Fitting a minibinder to a phage tail assembly protein

A surface rich in alanine, serine and glycine gives a binder little to grip. That is the problem at this site on a phage tail assembly protein from Xanthomonadaceae, where small helical residues lie among a few aromatic rings and prolines. A binder must cover them closely without crowding them or burying unpaired polar groups.

Target sequence: MTNPIPTAPPLFDSSLFVSPDVQTRQVSLPDGKEHTFYIREQQAGVVRAFAVGQQSDDPEKQSESMARLIAKAICTEDGKPALTLEQARNLKISVQYALAAAISGVHSYQGNVSSPSEAPESGSDTPSL

Starting minibinder, 63 residues: MTKPELKARILELGKEFFNAATKAIEDEEEKAKDKDPVYFERLYSKPFNTFNQFLRAARRVDQ

Folding the sequences together gives this model.
């Protein structure tokens, strides 16, 4: 279920709002390979709840806050839920942390951050003069 | 170095650190499978917190 964002007010550029777009990220997992995941930026309340859980001294609350964030933020390429909360709880701990790191990255920066495979936008010997 | 290039480099270094540090923990976890999962939760939380500091540092480039 998707609720479209209303038209942005004149003083607020659209980049100041949570993006409805699905972000694509490459995540290194325990198998030593990069896997493609789809991540949807979450509203501030969700991000804040995660931060509160991570500040807990209780490792179970830390783990639960990760599972909740993952279940909300990881999606299909169409932006639909990819896994349930129970499935997120059952992820290997190393996978939980790798996904949480990728989700944190999306909330710090929109769009793809540099990738070596995207470096050659041009570089042909095409004469322009 | 431009600010976007510096920011991207800080994020890349943070990601490389996180992947290397968690790989070392994964190797330890494989050898000590009978250890309490809470112990490994505490081990993984350290490089995760450090990675978040890289994210914070990259944001400061935009300041």
């Amino acid at each position: 279920m998707t609720n479209p964002i209303p038209t942005a007010p004149p003083l607020f550029d659209s980049s100041l709002f949570v993006s409805p777009d699905v972000q694509t990220r490459q995540v290194s997992l325990p198998d030593g390979k990069e896997h493609t995941f789809y991540i949807r930026e979450q509203q501030a309340g969700v991000v804040r709840a995660f931060a509160v859980g991570q500040q807990s001294d209780d490792p179970e609350k830390q783990s639960e806050s990760m599972a909740r964030l993952i279940a909300k933020a990881i999606c299909t390429e169409d932006g639909k839920p990819a896994l349930t909360l129970e499935q997120a709880r059952n992820l290997k701990i190393s996978v939980q942390y790798a996904l949480a790191a990728a989700i944190s990255g999306v909330h710090s920066y929109q769009g793809n951050v540099s990738s070596p495979s995207e470096a050659p936008e041009s570089g042909s010997d095409t004469p322009s003069l | 170095m431009t600010k976007p290039e510096l920011k991207a480099r800080i994020l890349e270094l943070g990601k490389e650190f996180f992947n290397a540090a968690t790989k070392a923990i994964e190797d330890e976890e494989e050898k000590a499978k009978d250890k309490d999962p809470v112990y490994f939760e505490r081990l993984y939380s350290k490089p995760f917190n450090t990675f978040n500091q890289f994210l914070r540092a990259a944001r400061r480039v935009d300041q």

Each trial mutates the running best and is compared with it. All structures and outcomes here are predictions from a model, untested by experiment.

Trial 1. Y44L and N52K alter the binder's second helix, where Y44 lies against target I93, S94 and Y97, and N52 grazes target S104. Computed binding drops sharply, and the start remains the running best. The variant cannot be placed reliably on the target. Losing the broad tyrosine ring is a plausible cause, although the lysine may contribute.

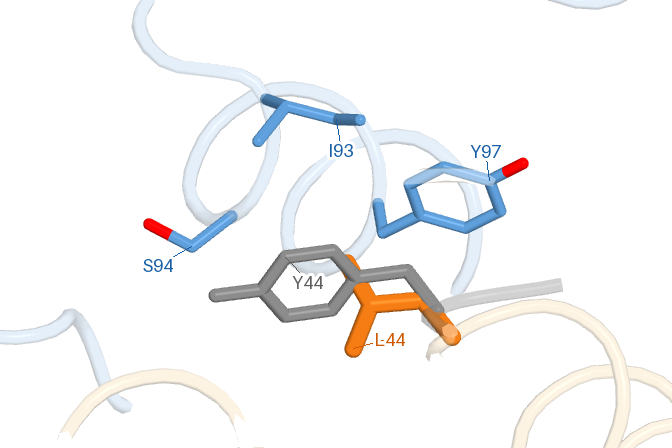
Y44L laid onto the earlier pose, with the old side chain gray, the new one orange and target I93, S94 and Y97 blue. Here and below, any dashes link polar atoms that lie close in one sampled model; the description keeps to bonds found in a majority of the models.

Trial 2. E26R reverses a charge in the first helix that rests against target P30 and S94. The predicted effect is positive, and R26 is carried forward. Arginine meets the same residues, while the binder shifts and its L55 leaves target G105. This spot may disfavor a negative charge.

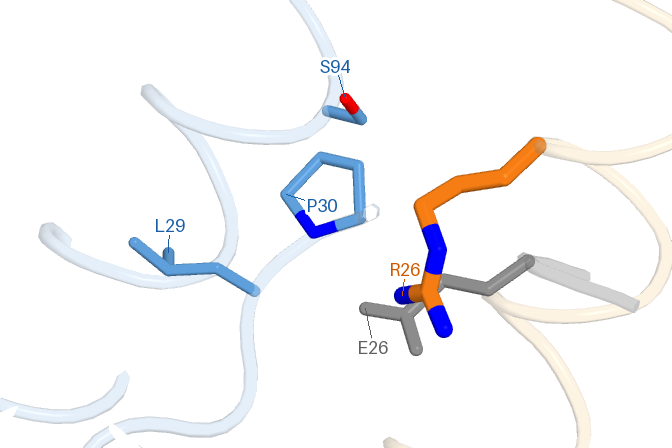
E26R beside target L29, P30 and S94.

Trial 3. R26T shortens the side chain on target P30 and S94, and F51Y adds a hydroxyl to the ring on target A101. The variant is predicted to bind more tightly and becomes the running best. T26 retains target P30, Y51 stays on target A101, and binder E41 loses target P59. These contacts do not explain the gain or single out either mutation.

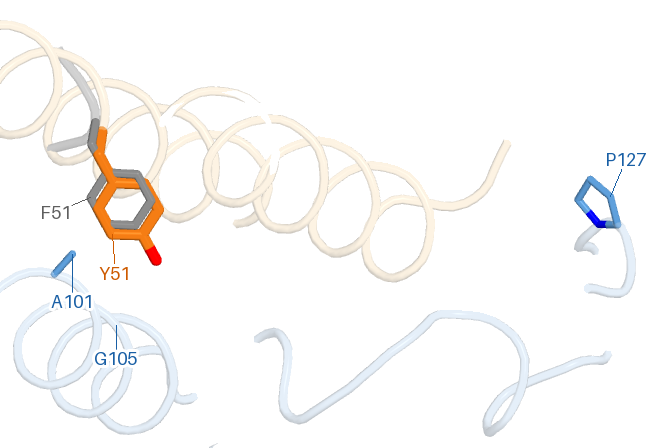
F51Y with target A101, G105 and P127.

Trial 4. P4Y changes a residue with no lasting target contact, while E41V replaces a glutamate that leans on target Y97 and hydrogen-bonds to it. The pair is expected to hurt and is dropped. V41 reaches target P59 and I93, with a backbone hydrogen bond to target Y97, but binder S45 loses that ring. Poorer packing around the tyrosine may be responsible, though P4Y cannot be excluded.

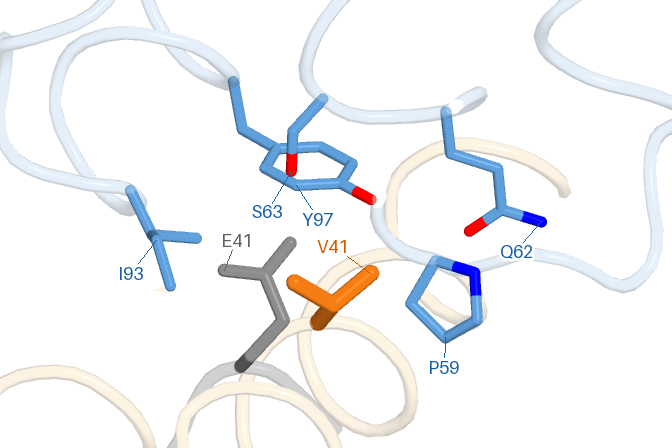
E41V among target P59, Q62, S63, I93 and Y97.

Trial 5. S45F puts an aromatic ring in place of a serine touching target Y97. By the model, this variant is far less likely to bind, so S45 stays. F45 still meets the tyrosine, but the binder moves and its E41 now touches target I93. The space probably suits a small side chain.

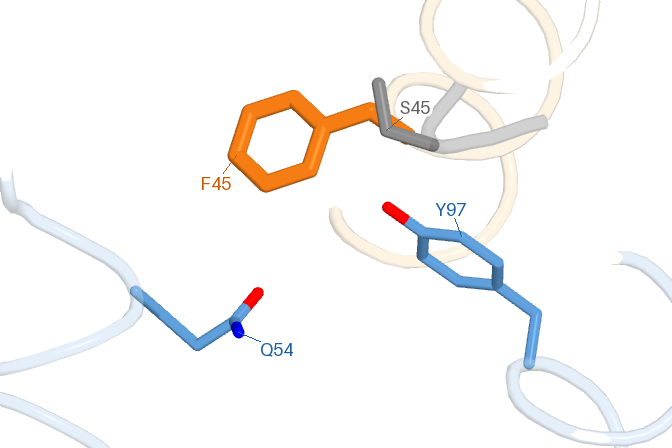
S45F near target Q54 and Y97.

Trial 6. N52L swaps an amide that brushes target S104 for a hydrocarbon of similar size. Computed binding goes up, and L52 is kept. The pose shifts, yet contact with the serine remains marginal and offers no explanation. Leucine favors helices more than asparagine does, so it may steady the second helix.

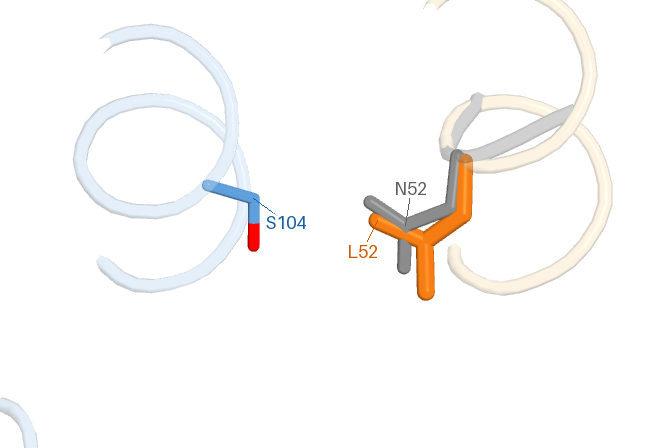
N52L by target S104, with the old binder laid onto the new pose.

Trial 7. Q53N shortens an amide side chain that has no regular partner on the target. Predicted binding is essentially unchanged, and the running best stands. N53 finds no partner either, which probably explains the indifference.

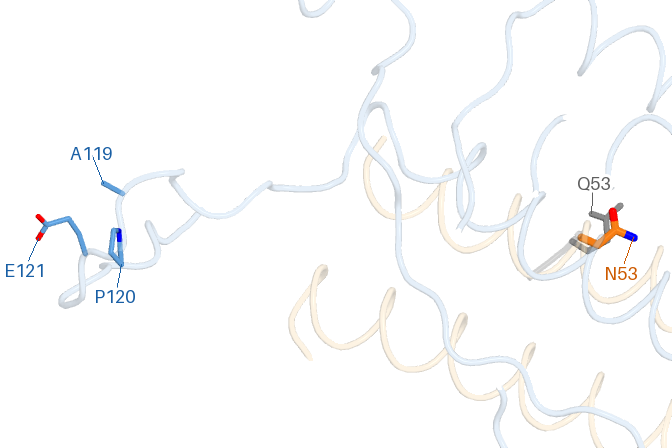
Q53N with target A119, P120 and E121.

Trial 8. F48M and L55M introduce methionines where F48 sits among target F50, Y97, A100 and A101, and L55 covers target S104, G105, S108 and Y109. The predicted effect is strongly negative, and neither is kept. M48 retains those neighbors and adds target Q54, but M55 holds only target S108. Binder Y51 gains a hydrogen bond to the target A101 backbone, while binder F18, V38 and S45 lose target A98, P59 and Y97, respectively. Either flexible chain could be unsettling the wider fit.

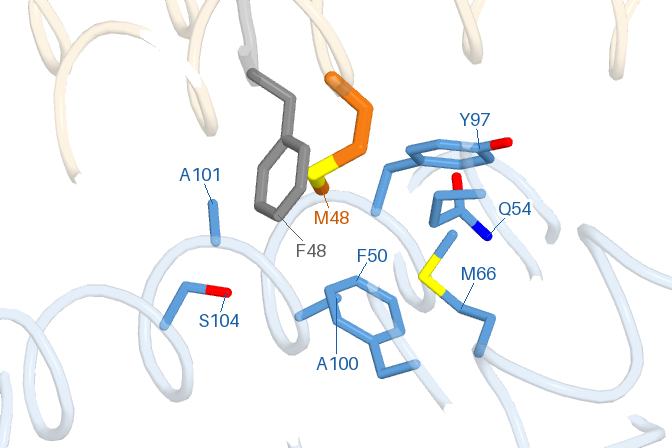
F48M among target F50, Q54, M66, Y97, A100, A101 and S104.

Trial 9. L11E places a charge where leucine touches target Y109, and Q53G removes a side chain with no steady contact. Computed binding stays about level, and neither is adopted. E11 only skims target S108, and G53 remains unengaged, suggesting that the leucine's contact contributes little.

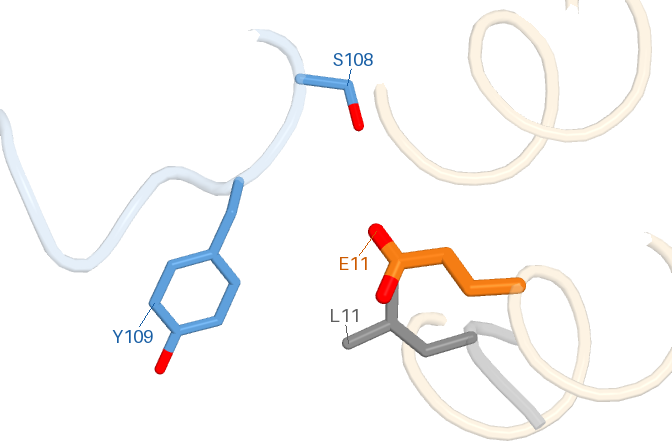
L11E near target S108 and Y109.

Trial 10. L11Y offers target Y109 a ring in place of that same leucine. The predicted effect is neutral, so L11 remains. Y11 keeps the contact, and this position appears to tolerate quite different side chains.

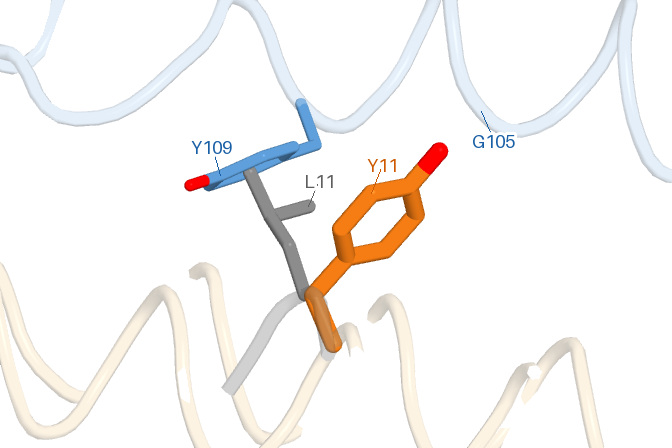
L11Y beside target G105 and Y109.

Trial 11. T26Y enlarges a residue now only grazing target P30 and S94, and N49Q lengthens one without a steady partner. The variant is more likely to bind, by the model, and both mutations join the running best. Y26 rests on target P30, and Q49 just reaches target Q54. Aromatic rings often pair well with proline, which may account for the gain, but the mutations are not separated here.

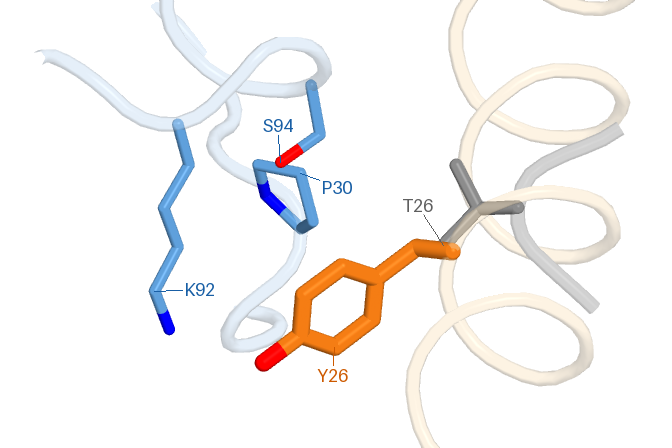
T26Y with target P30, K92 and S94.

Trial 12. F48M, now alone, replaces the ring lying among target F50, Y97, A100 and A101. The variant is predicted to bind much more weakly, so F48 stays. M48 keeps these partners and adds target Q54, and binder E41, Q49 and L52 gain contacts too. However, binder F18, V38 and S45 lose the same contacts as in trial 8. The rigid ring probably seats the binder in a way that the added contacts cannot replace.

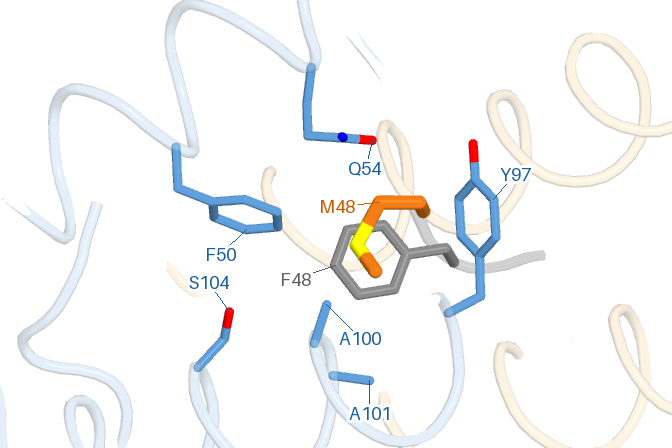
F48M among target F50, Q54, Y97, A100, A101 and S104.

Trial 13. Y26E returns glutamate to the position on target P30, while R56K exchanges a basic residue lacking a stable contact. Computed binding goes down, and both are discarded. E26 still touches the proline, and K56 has no steady partner. Position 26 is the likelier cause, consistent with trial 2.

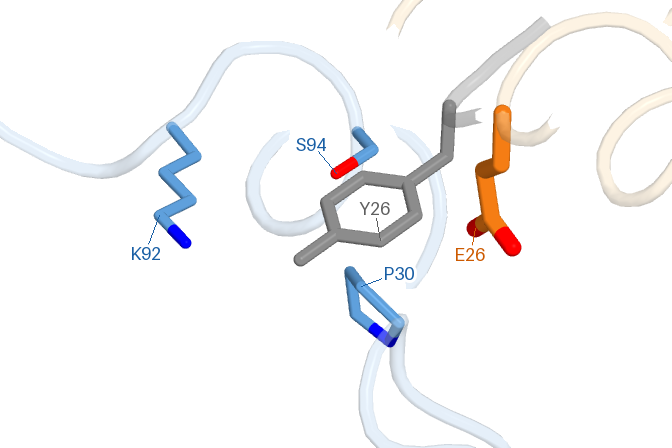
Y26E beside target P30, K92 and S94.

Trial 14. K7L and R59F substitute hydrophobic groups for basic residues lying against target Y109 and S108, respectively. Together they are expected to hurt, and the running best is unchanged. L7 keeps target Y109, but F59 only brushes target S108 and Y109. Looser packing or lost positive charge could be the reason, and neither mutation is isolated.

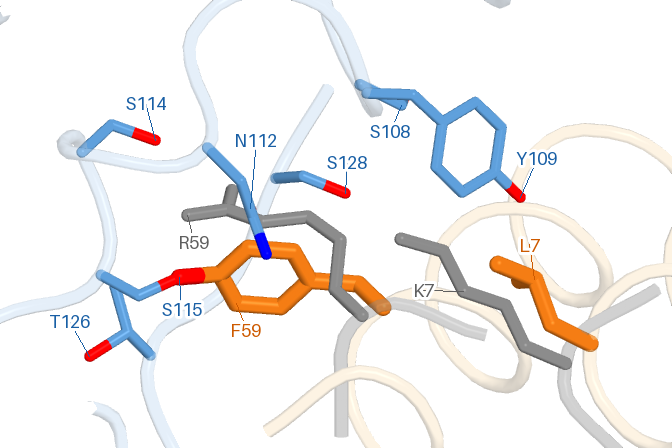
R59F and K7L with target S108, Y109, N112, S114, S115, T126 and S128.

Trial 15. R56Q removes the charge from a residue with no consistent target contact. Predicted binding hardly moves, and R56 is retained. Q56 is equally unengaged. This apparent tolerance supports the inference that Y26E drives the loss in trial 13.

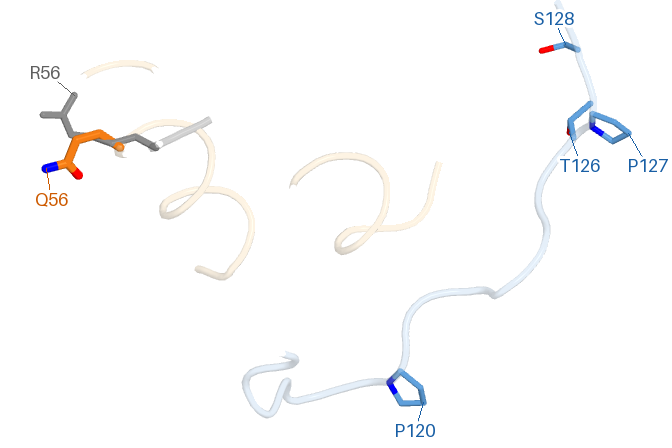
R56Q with target P120, T126, P127 and S128.

Trial 16. L55N puts a polar amide where leucine covers target S104, G105, S108 and Y109. The predicted effect is negative, so L55 stays. N55 hydrogen-bonds to target S104 and touches target S108, and binder Y51 bonds to the target A101 backbone. These bonds probably fail to repay the lost nonpolar coverage, since polar groups must give up water to form them.

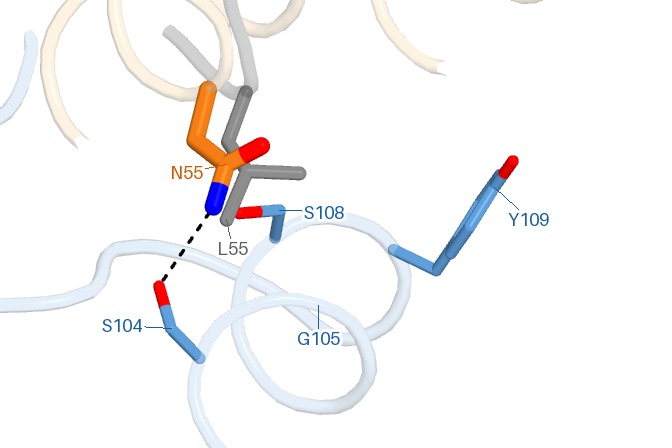
L55N against target S104, G105, S108 and Y109.

The overall best is the design from trial 11. It carries E26Y, N49Q, F51Y and N52L relative to the start and is predicted to bind far more tightly, with a confidently modelled interface.

Final sequence: MTKPELKARILELGKEFFNAATKAIYDEEEKAKDKDPVYFERLYSKPFQTYLQFLRAARRVDQ

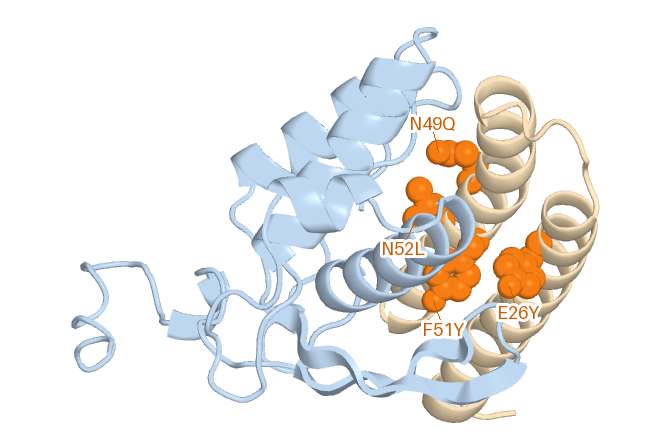
The whole final complex, with the target pale blue, the binder pale orange and side chains that differ from the start as orange spheres.

The predictions favor a binder that covers the target helix around Y97 and A101 with aromatic rings. Binder F48 has the clearest support, Y44 probably matters too, and F18 and Y51 extend the patch. Beside target Y97, the preferred binder residues are a small serine at 45 and, less certainly, a hydrogen-bonding glutamate at 41. Leucine suits binder position 55, over target S104 to Y109, and also position 52, while tyrosine at 26 appears to suit target P30. Binder positions 11, 53 and 56 look permissive.

The changes to avoid, by the model, are methionine at 48, bulk at 45, a short polar residue at 55, glutamate at 26, and hydrophobic replacement of K7 and R59 together. At this site, added contacts and hydrogen bonds are not expected to make up for disturbed packing.